Design review of a minibinder against a nuclear transport factor 2 family protein

The target is a bacterial protein of the nuclear transport factor 2 family, and the sequence used may be just one of its domains. The site combines a largely hydrophobic surface, formed mostly by helices, with neighbouring loops and strands that add polar and charged side chains.

Target sequence: MTEDEARSFAADWIEAWNSHDLDRIMTHYAEDLVLVSPIAAQLLNDPAGIVRGKDSLREYFQKGLNAFPQLRFDLIEVMRGLSSIVLYYKNQKGTKSGEFMELNPQRKITRVVANYSA

The binder is a helical miniprotein of 94 residues, starting from this sequence: LTPAEKALEELIAKFFVLISDFYMPTAESEEEADRMDQEAYRELVRLYYETRREYRRAKREGASRKTIRGYRNLLSAVKKLMRLVRARIEARRQ

All structures and effects on binding described here come from computational prediction, and none from a laboratory measurement. Each design makes one substitution in the incumbent, the best binder so far, and is compared with it.

The first design is F15W, in helix 1 of the binder, where the phenylalanine rests against target L43. The variant shows essentially unchanged predicted binding. The tryptophan reaches target I39 and Q42 as well as L43, but binder K80 loses its hydrogen bond to target N45. The gain and the loss may offset each other, and the starting design remains the incumbent.

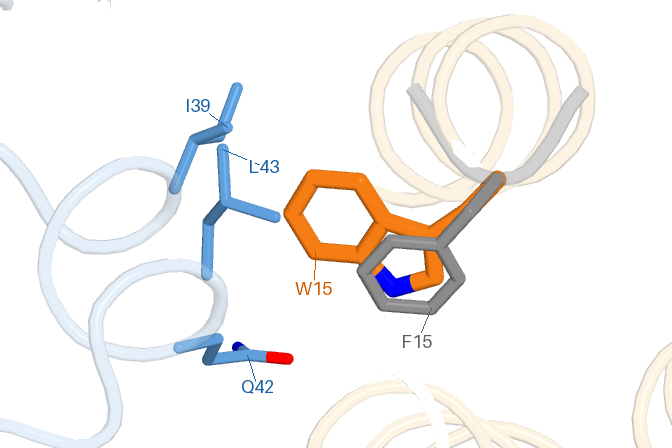
F15W beside target I39, Q42 and L43, with the old side chain in gray, the new one in orange and target residues in blue. These views use one predicted model apiece and draw its polar contacts as dashes; only those that persist from model to model count as bonds in the text.

F15I replaces the same ring on target L43 with a smaller, branched side chain. The prediction classes it as strongly affinity-reducing. The binder can no longer be placed reliably on the target. Isoleucine may be too short to cover a surface that either aromatic residue can reach.

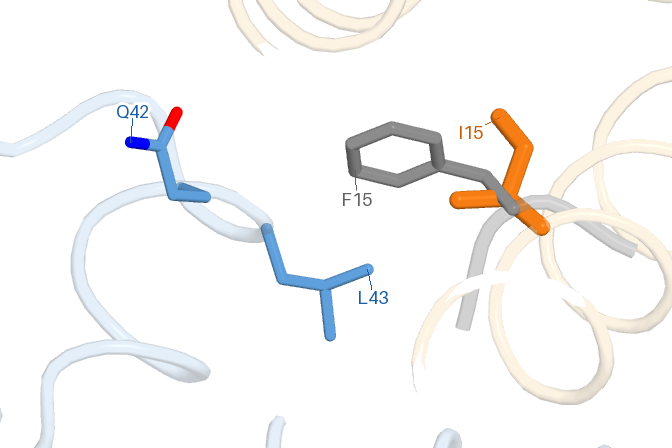
F15I overlaid on the incumbent's pose, with target Q42 and L43.

I19N puts an amide one turn further along helix 1, where the isoleucine contacts target I39 and Q42. The result is expected to be a much worse binder. No dependable bound arrangement emerges, plausibly because a polar group must shed water to sit against target I39 and gets little in return.

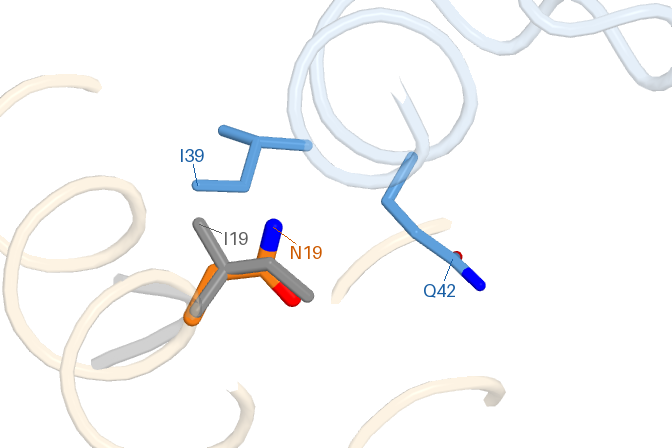
I19N overlaid on the incumbent's pose, with target I39 and Q42.

Y23R changes the helix 1 tyrosine that lies against target P38 and I39. The variant shows greatly reduced binding in the prediction, and its position on the target is uncertain. Aromatic rings stack well on proline, and a flexible, charged arginine is probably a poor substitute for that flat face.

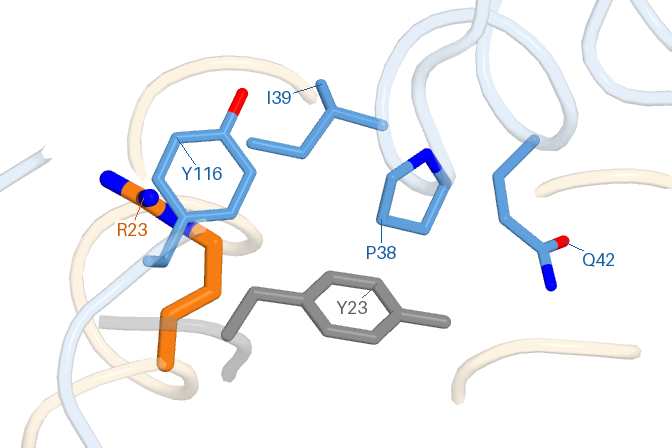
Y23R superimposed on the incumbent's pose, with target P38, I39, Q42 and Y116.

F16N alters the helix 1 residue nestled among target I39, L43, Y60, K63, G64, A67 and F68. It is computed to be strongly affinity-reducing, with no convincing complex. The likely reason is that a small polar side chain can neither fill this hollow nor match its mostly nonpolar lining.

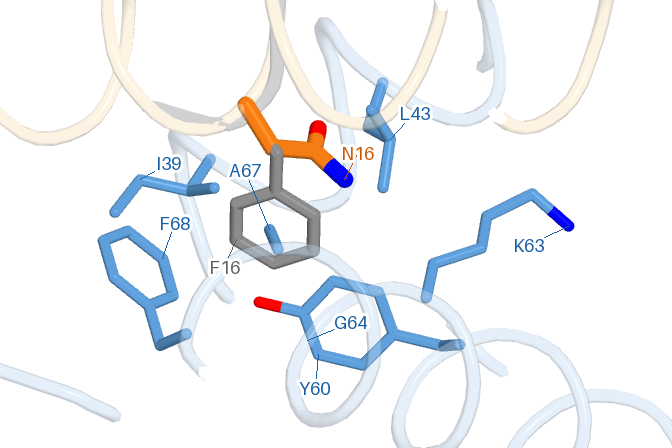
F16N overlaid on the incumbent's pose, with target I39, L43, Y60, K63, G64, A67 and F68.

K66Y moves to helix 3 of the binder, at a lysine with no persistent target contact. The model makes this a much worse binder and cannot settle on a placement for it. Direct contacts do not explain the loss, although target E59 is nearby and could attract the lysine at a distance.

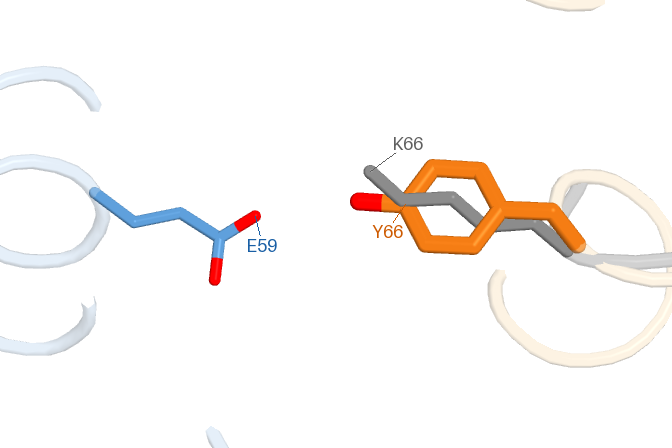
K66Y superimposed on the incumbent's pose, with target E59.

K66N exchanges that same lysine for a small, neutral amide. The variant shows reduced predicted binding. The asparagine also makes no lasting contact with the target. Both replacements remove a positive charge, which fits an electrostatic role, though an effect on the binder's own helix is also possible.

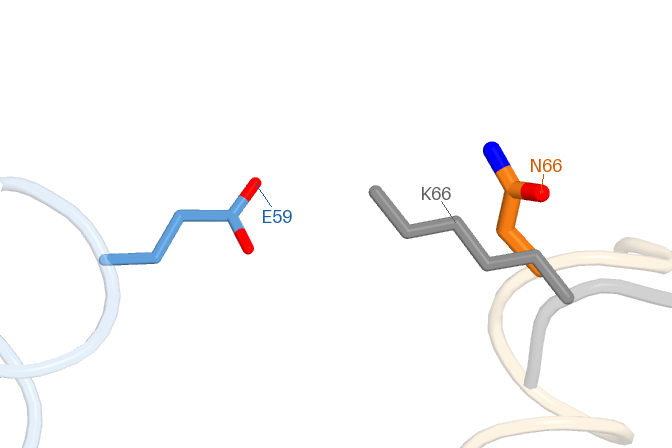
K66N with target E59.

M24N lies in the loop after binder helix 1, where the methionine touches target T95 and Y116. The prediction classes it as affinity-enhancing, and it becomes the incumbent. The asparagine keeps both partners. Elsewhere, binder I19 gains contact with target L43 and binder A77 with target N45, while binder Y23 loses target I39. A shorter, polar residue may suit this edge of the site and let the helices settle differently.

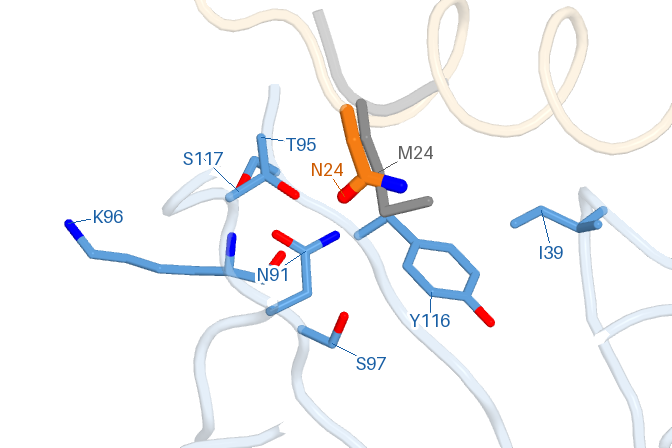
M24N with target I39, N91, T95, K96, S97, Y116 and S117.

D21R, made with N24 in place, reverses the charge of a helix 1 aspartate that forms a salt bridge with target K93. This is expected to be a far worse binder. The model finds no reliable complex, probably because attraction to the lysine has turned into repulsion.

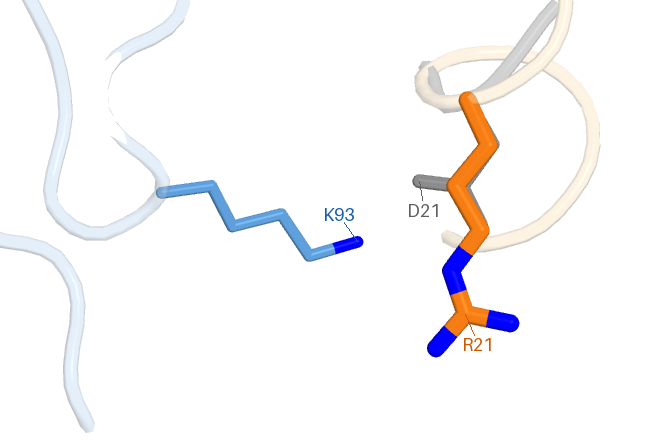
D21R overlaid on the incumbent's pose, with target K93.

I19S shortens the isoleucine that now contacts target I39, Q42 and L43. The variant shows sharply reduced binding in the model. Serine only grazes target I39 and Q42, and a new hydrogen bond from binder N24 to target T95 does not make up the difference. Together with I19N, this suggests that position 19 needs nonpolar bulk.

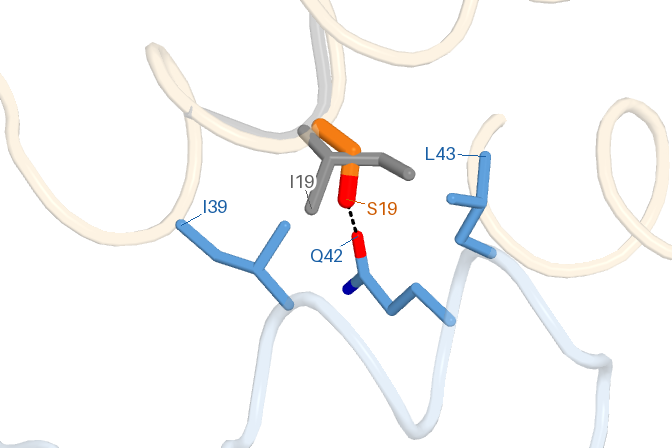
I19S with target I39, Q42 and L43.

L81A trims a helix 3 leucine that makes only glancing contact with target Q42. It is predicted to be strongly affinity-reducing, and the binder's placement becomes uncertain. So light a contact hardly accounts for so large a loss. The leucine may also support the packing of the binder's own helices.

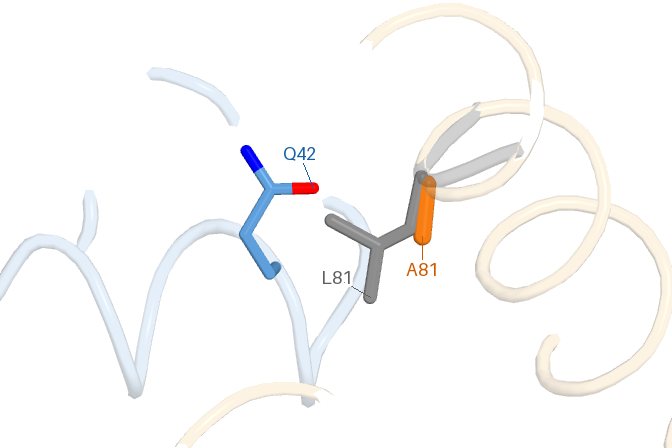
L81A superimposed on the incumbent's pose, with target Q42.

S20D adds a negative charge to helix 1, where the serine sits against target F68. The model rates this a better binder, and the incumbent becomes S20D+M24N. The aspartate keeps the contact with target F68 and joins binder D21 in salt bridging to target K93. That lysine also gains a backbone hydrogen bond with binder N24 and a contact with binder T26. Binder Y23 recovers target I39 but gives up a hydrogen bond to target Q42. The benefit probably comes from surrounding the lysine with complementary groups.

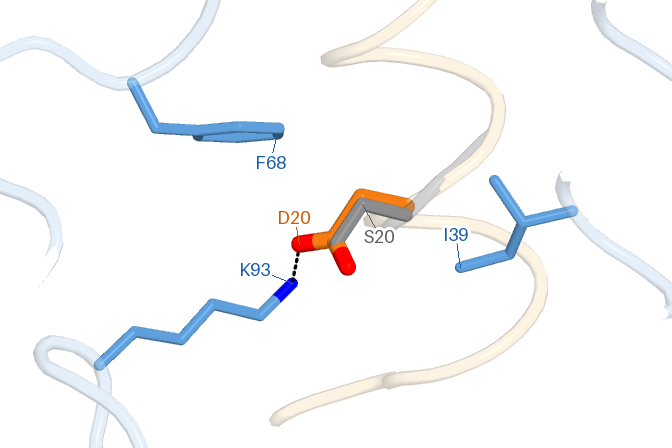
S20D with target I39, F68 and K93.

F16S returns to the phenylalanine held among target I39, L43, Y60, K63, G64, A67 and F68. The variant shows reduced computed binding. Serine just brushes target L43, K63, A67 and F68, presumably leaving the hollow mostly empty. The drop is milder than for F16N, but the incumbents differ, so it does not establish serine as the better replacement.

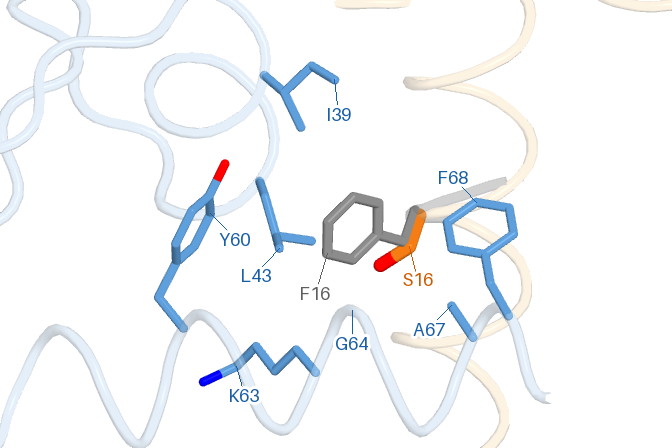
F16S with target I39, L43, Y60, K63, G64, A67 and F68.

Y23V puts a small hydrophobic residue in place of the ring lying over target P38, I39 and Q42. It is predicted to bind much less well. Valine makes only faint contact with target I39 and Y116. Binder N24 loses its backbone hydrogen bond to target K93, binder T26 loses its contact with that lysine, and binder K80 no longer bonds to target N45. Read alongside Y23R, this suggests that neither length nor hydrophobicity is enough, and that the ring helps seat the wider interface.

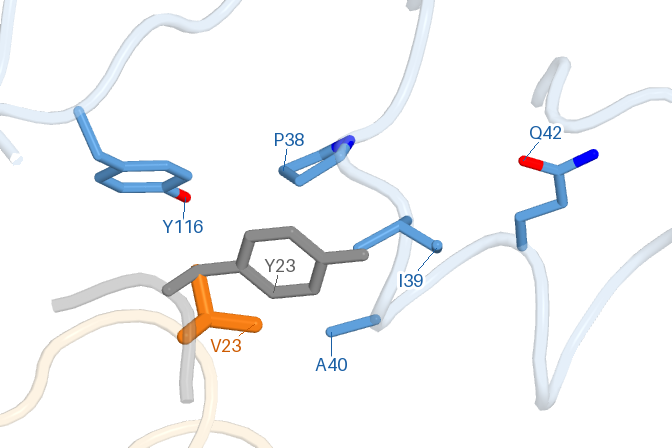
Y23V with target P38, I39, A40, Q42 and Y116.

E43K reverses a charge in binder helix 2, at a glutamate that does not engage the target. The prediction classes it as affinity-neutral, and it is not carried forward. The lysine finds no partner either, so the position is probably too remote for its charge to matter.

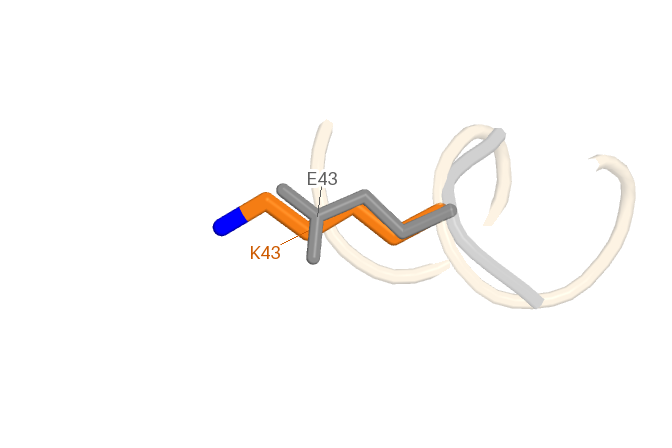
E43K, with no target residue close enough to be drawn.

S76D changes a helix 3 serine that hydrogen bonds to target N45. It is expected to bind about as well as the incumbent, which stays in place. Aspartate also bonds to target N45, so one polar partner appears simply to stand in for another.

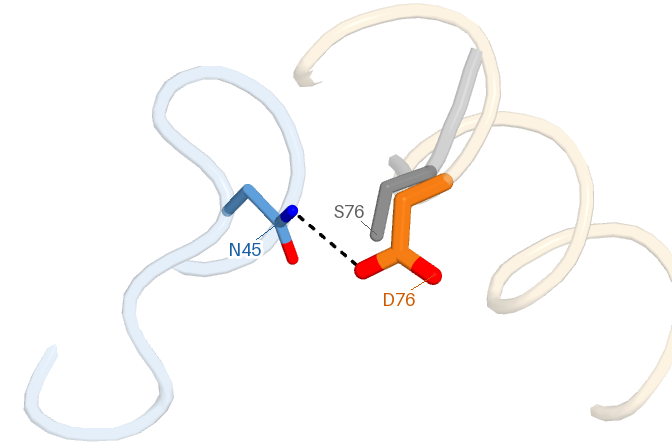
S76D with target N45.

L81F enlarges the leucine that only skims target Q42. The variant shows improved predicted binding, making S20D+M24N+L81F the incumbent. The phenylalanine now packs against target Q42. Its longer reach and flat face plausibly close a gap, and the result agrees with L81A in suggesting that hydrophobic bulk is useful here.

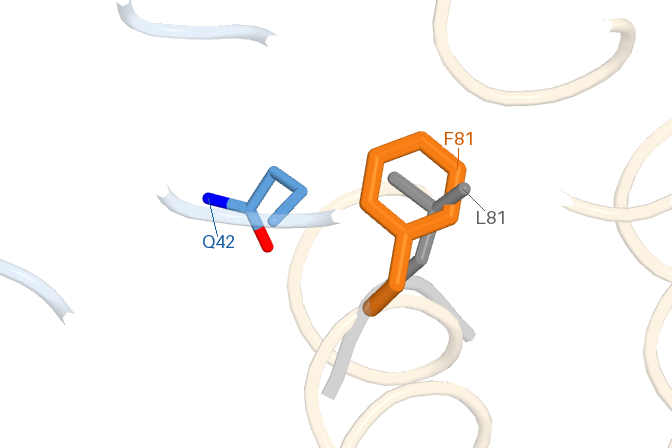
L81F with target Q42.

S76A removes the hydroxyl from the binder serine that bonds to target N45. It is computed to be affinity-neutral, and the serine is retained. Alanine has only marginal contact with target N45. Since serine, aspartate and alanine fare alike, this hydrogen bond probably offers little over bonding to water.

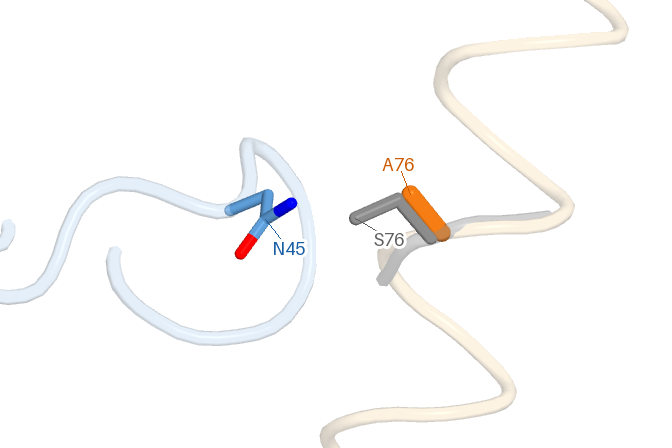
S76A with target N45.

F81Y adds a hydroxyl to the binder ring resting on target Q42. The model rates it a far worse binder. The tyrosine still lies against target Q42, and binder N24 gains a hydrogen bond to target T95, so the contacts leave the loss unexplained. The hydroxyl may be crowded, or buried without a partner.

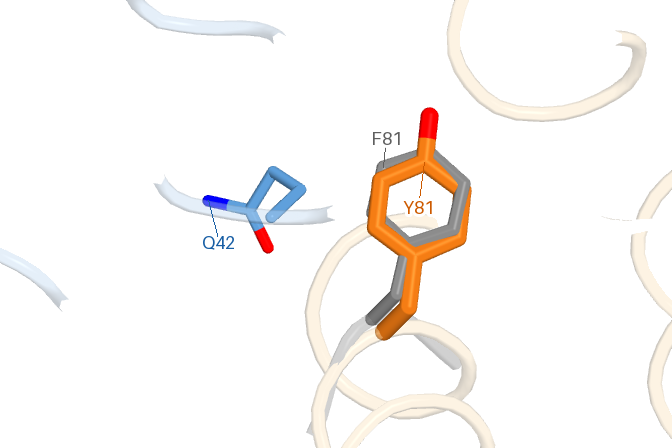
F81Y with target Q42.

The best design overall is S20D+M24N+L81F. It is predicted to bind far better than the starting design, and its interface is modelled with confidence.

Final sequence: LTPAEKALEELIAKFFVLIDDFYNPTAESEEEADRMDQEAYRELVRLYYETRREYRRAKREGASRKTIRGYRNLLSAVKKFMRLVRARIEARRQ

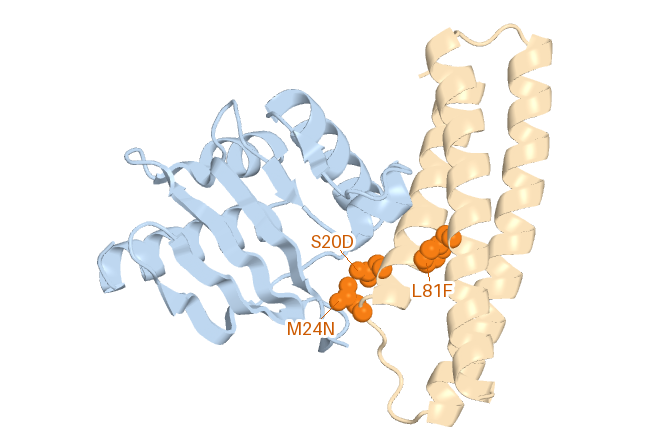
The whole final complex, with the target in pale blue, the binder in pale orange and the side chains from S20D+M24N+L81F as orange spheres.

The predictions favor a binder whose first helix presents large hydrophobic side chains to the surface around target I39 and L43. Binder F16 fills the hollow extending to target Y60 and F68, binder I19 covers target I39, Q42 and L43, and binder Y23 lays a ring against target P38. Binder position 15 does best with an aromatic residue, with phenylalanine and tryptophan about equal. Beside this patch, the predictions favor aspartates at binder positions 20 and 21 to pair with target K93, and asparagine over methionine at position 24. On helix 3, they favor phenylalanine at position 81 against target Q42, and keeping binder K66, although its role is unclear.

The changes to avoid, by the same predictions, are small or polar residues at binder positions 16 and 19, loss of the ring at 15 or 23, a positive charge at 21, and either alanine or tyrosine at 81. Binder positions 43 and 76 tolerate the substitutions tried, so they offer the most room for change while the hydrophobic face and the acidic pair are held fixed.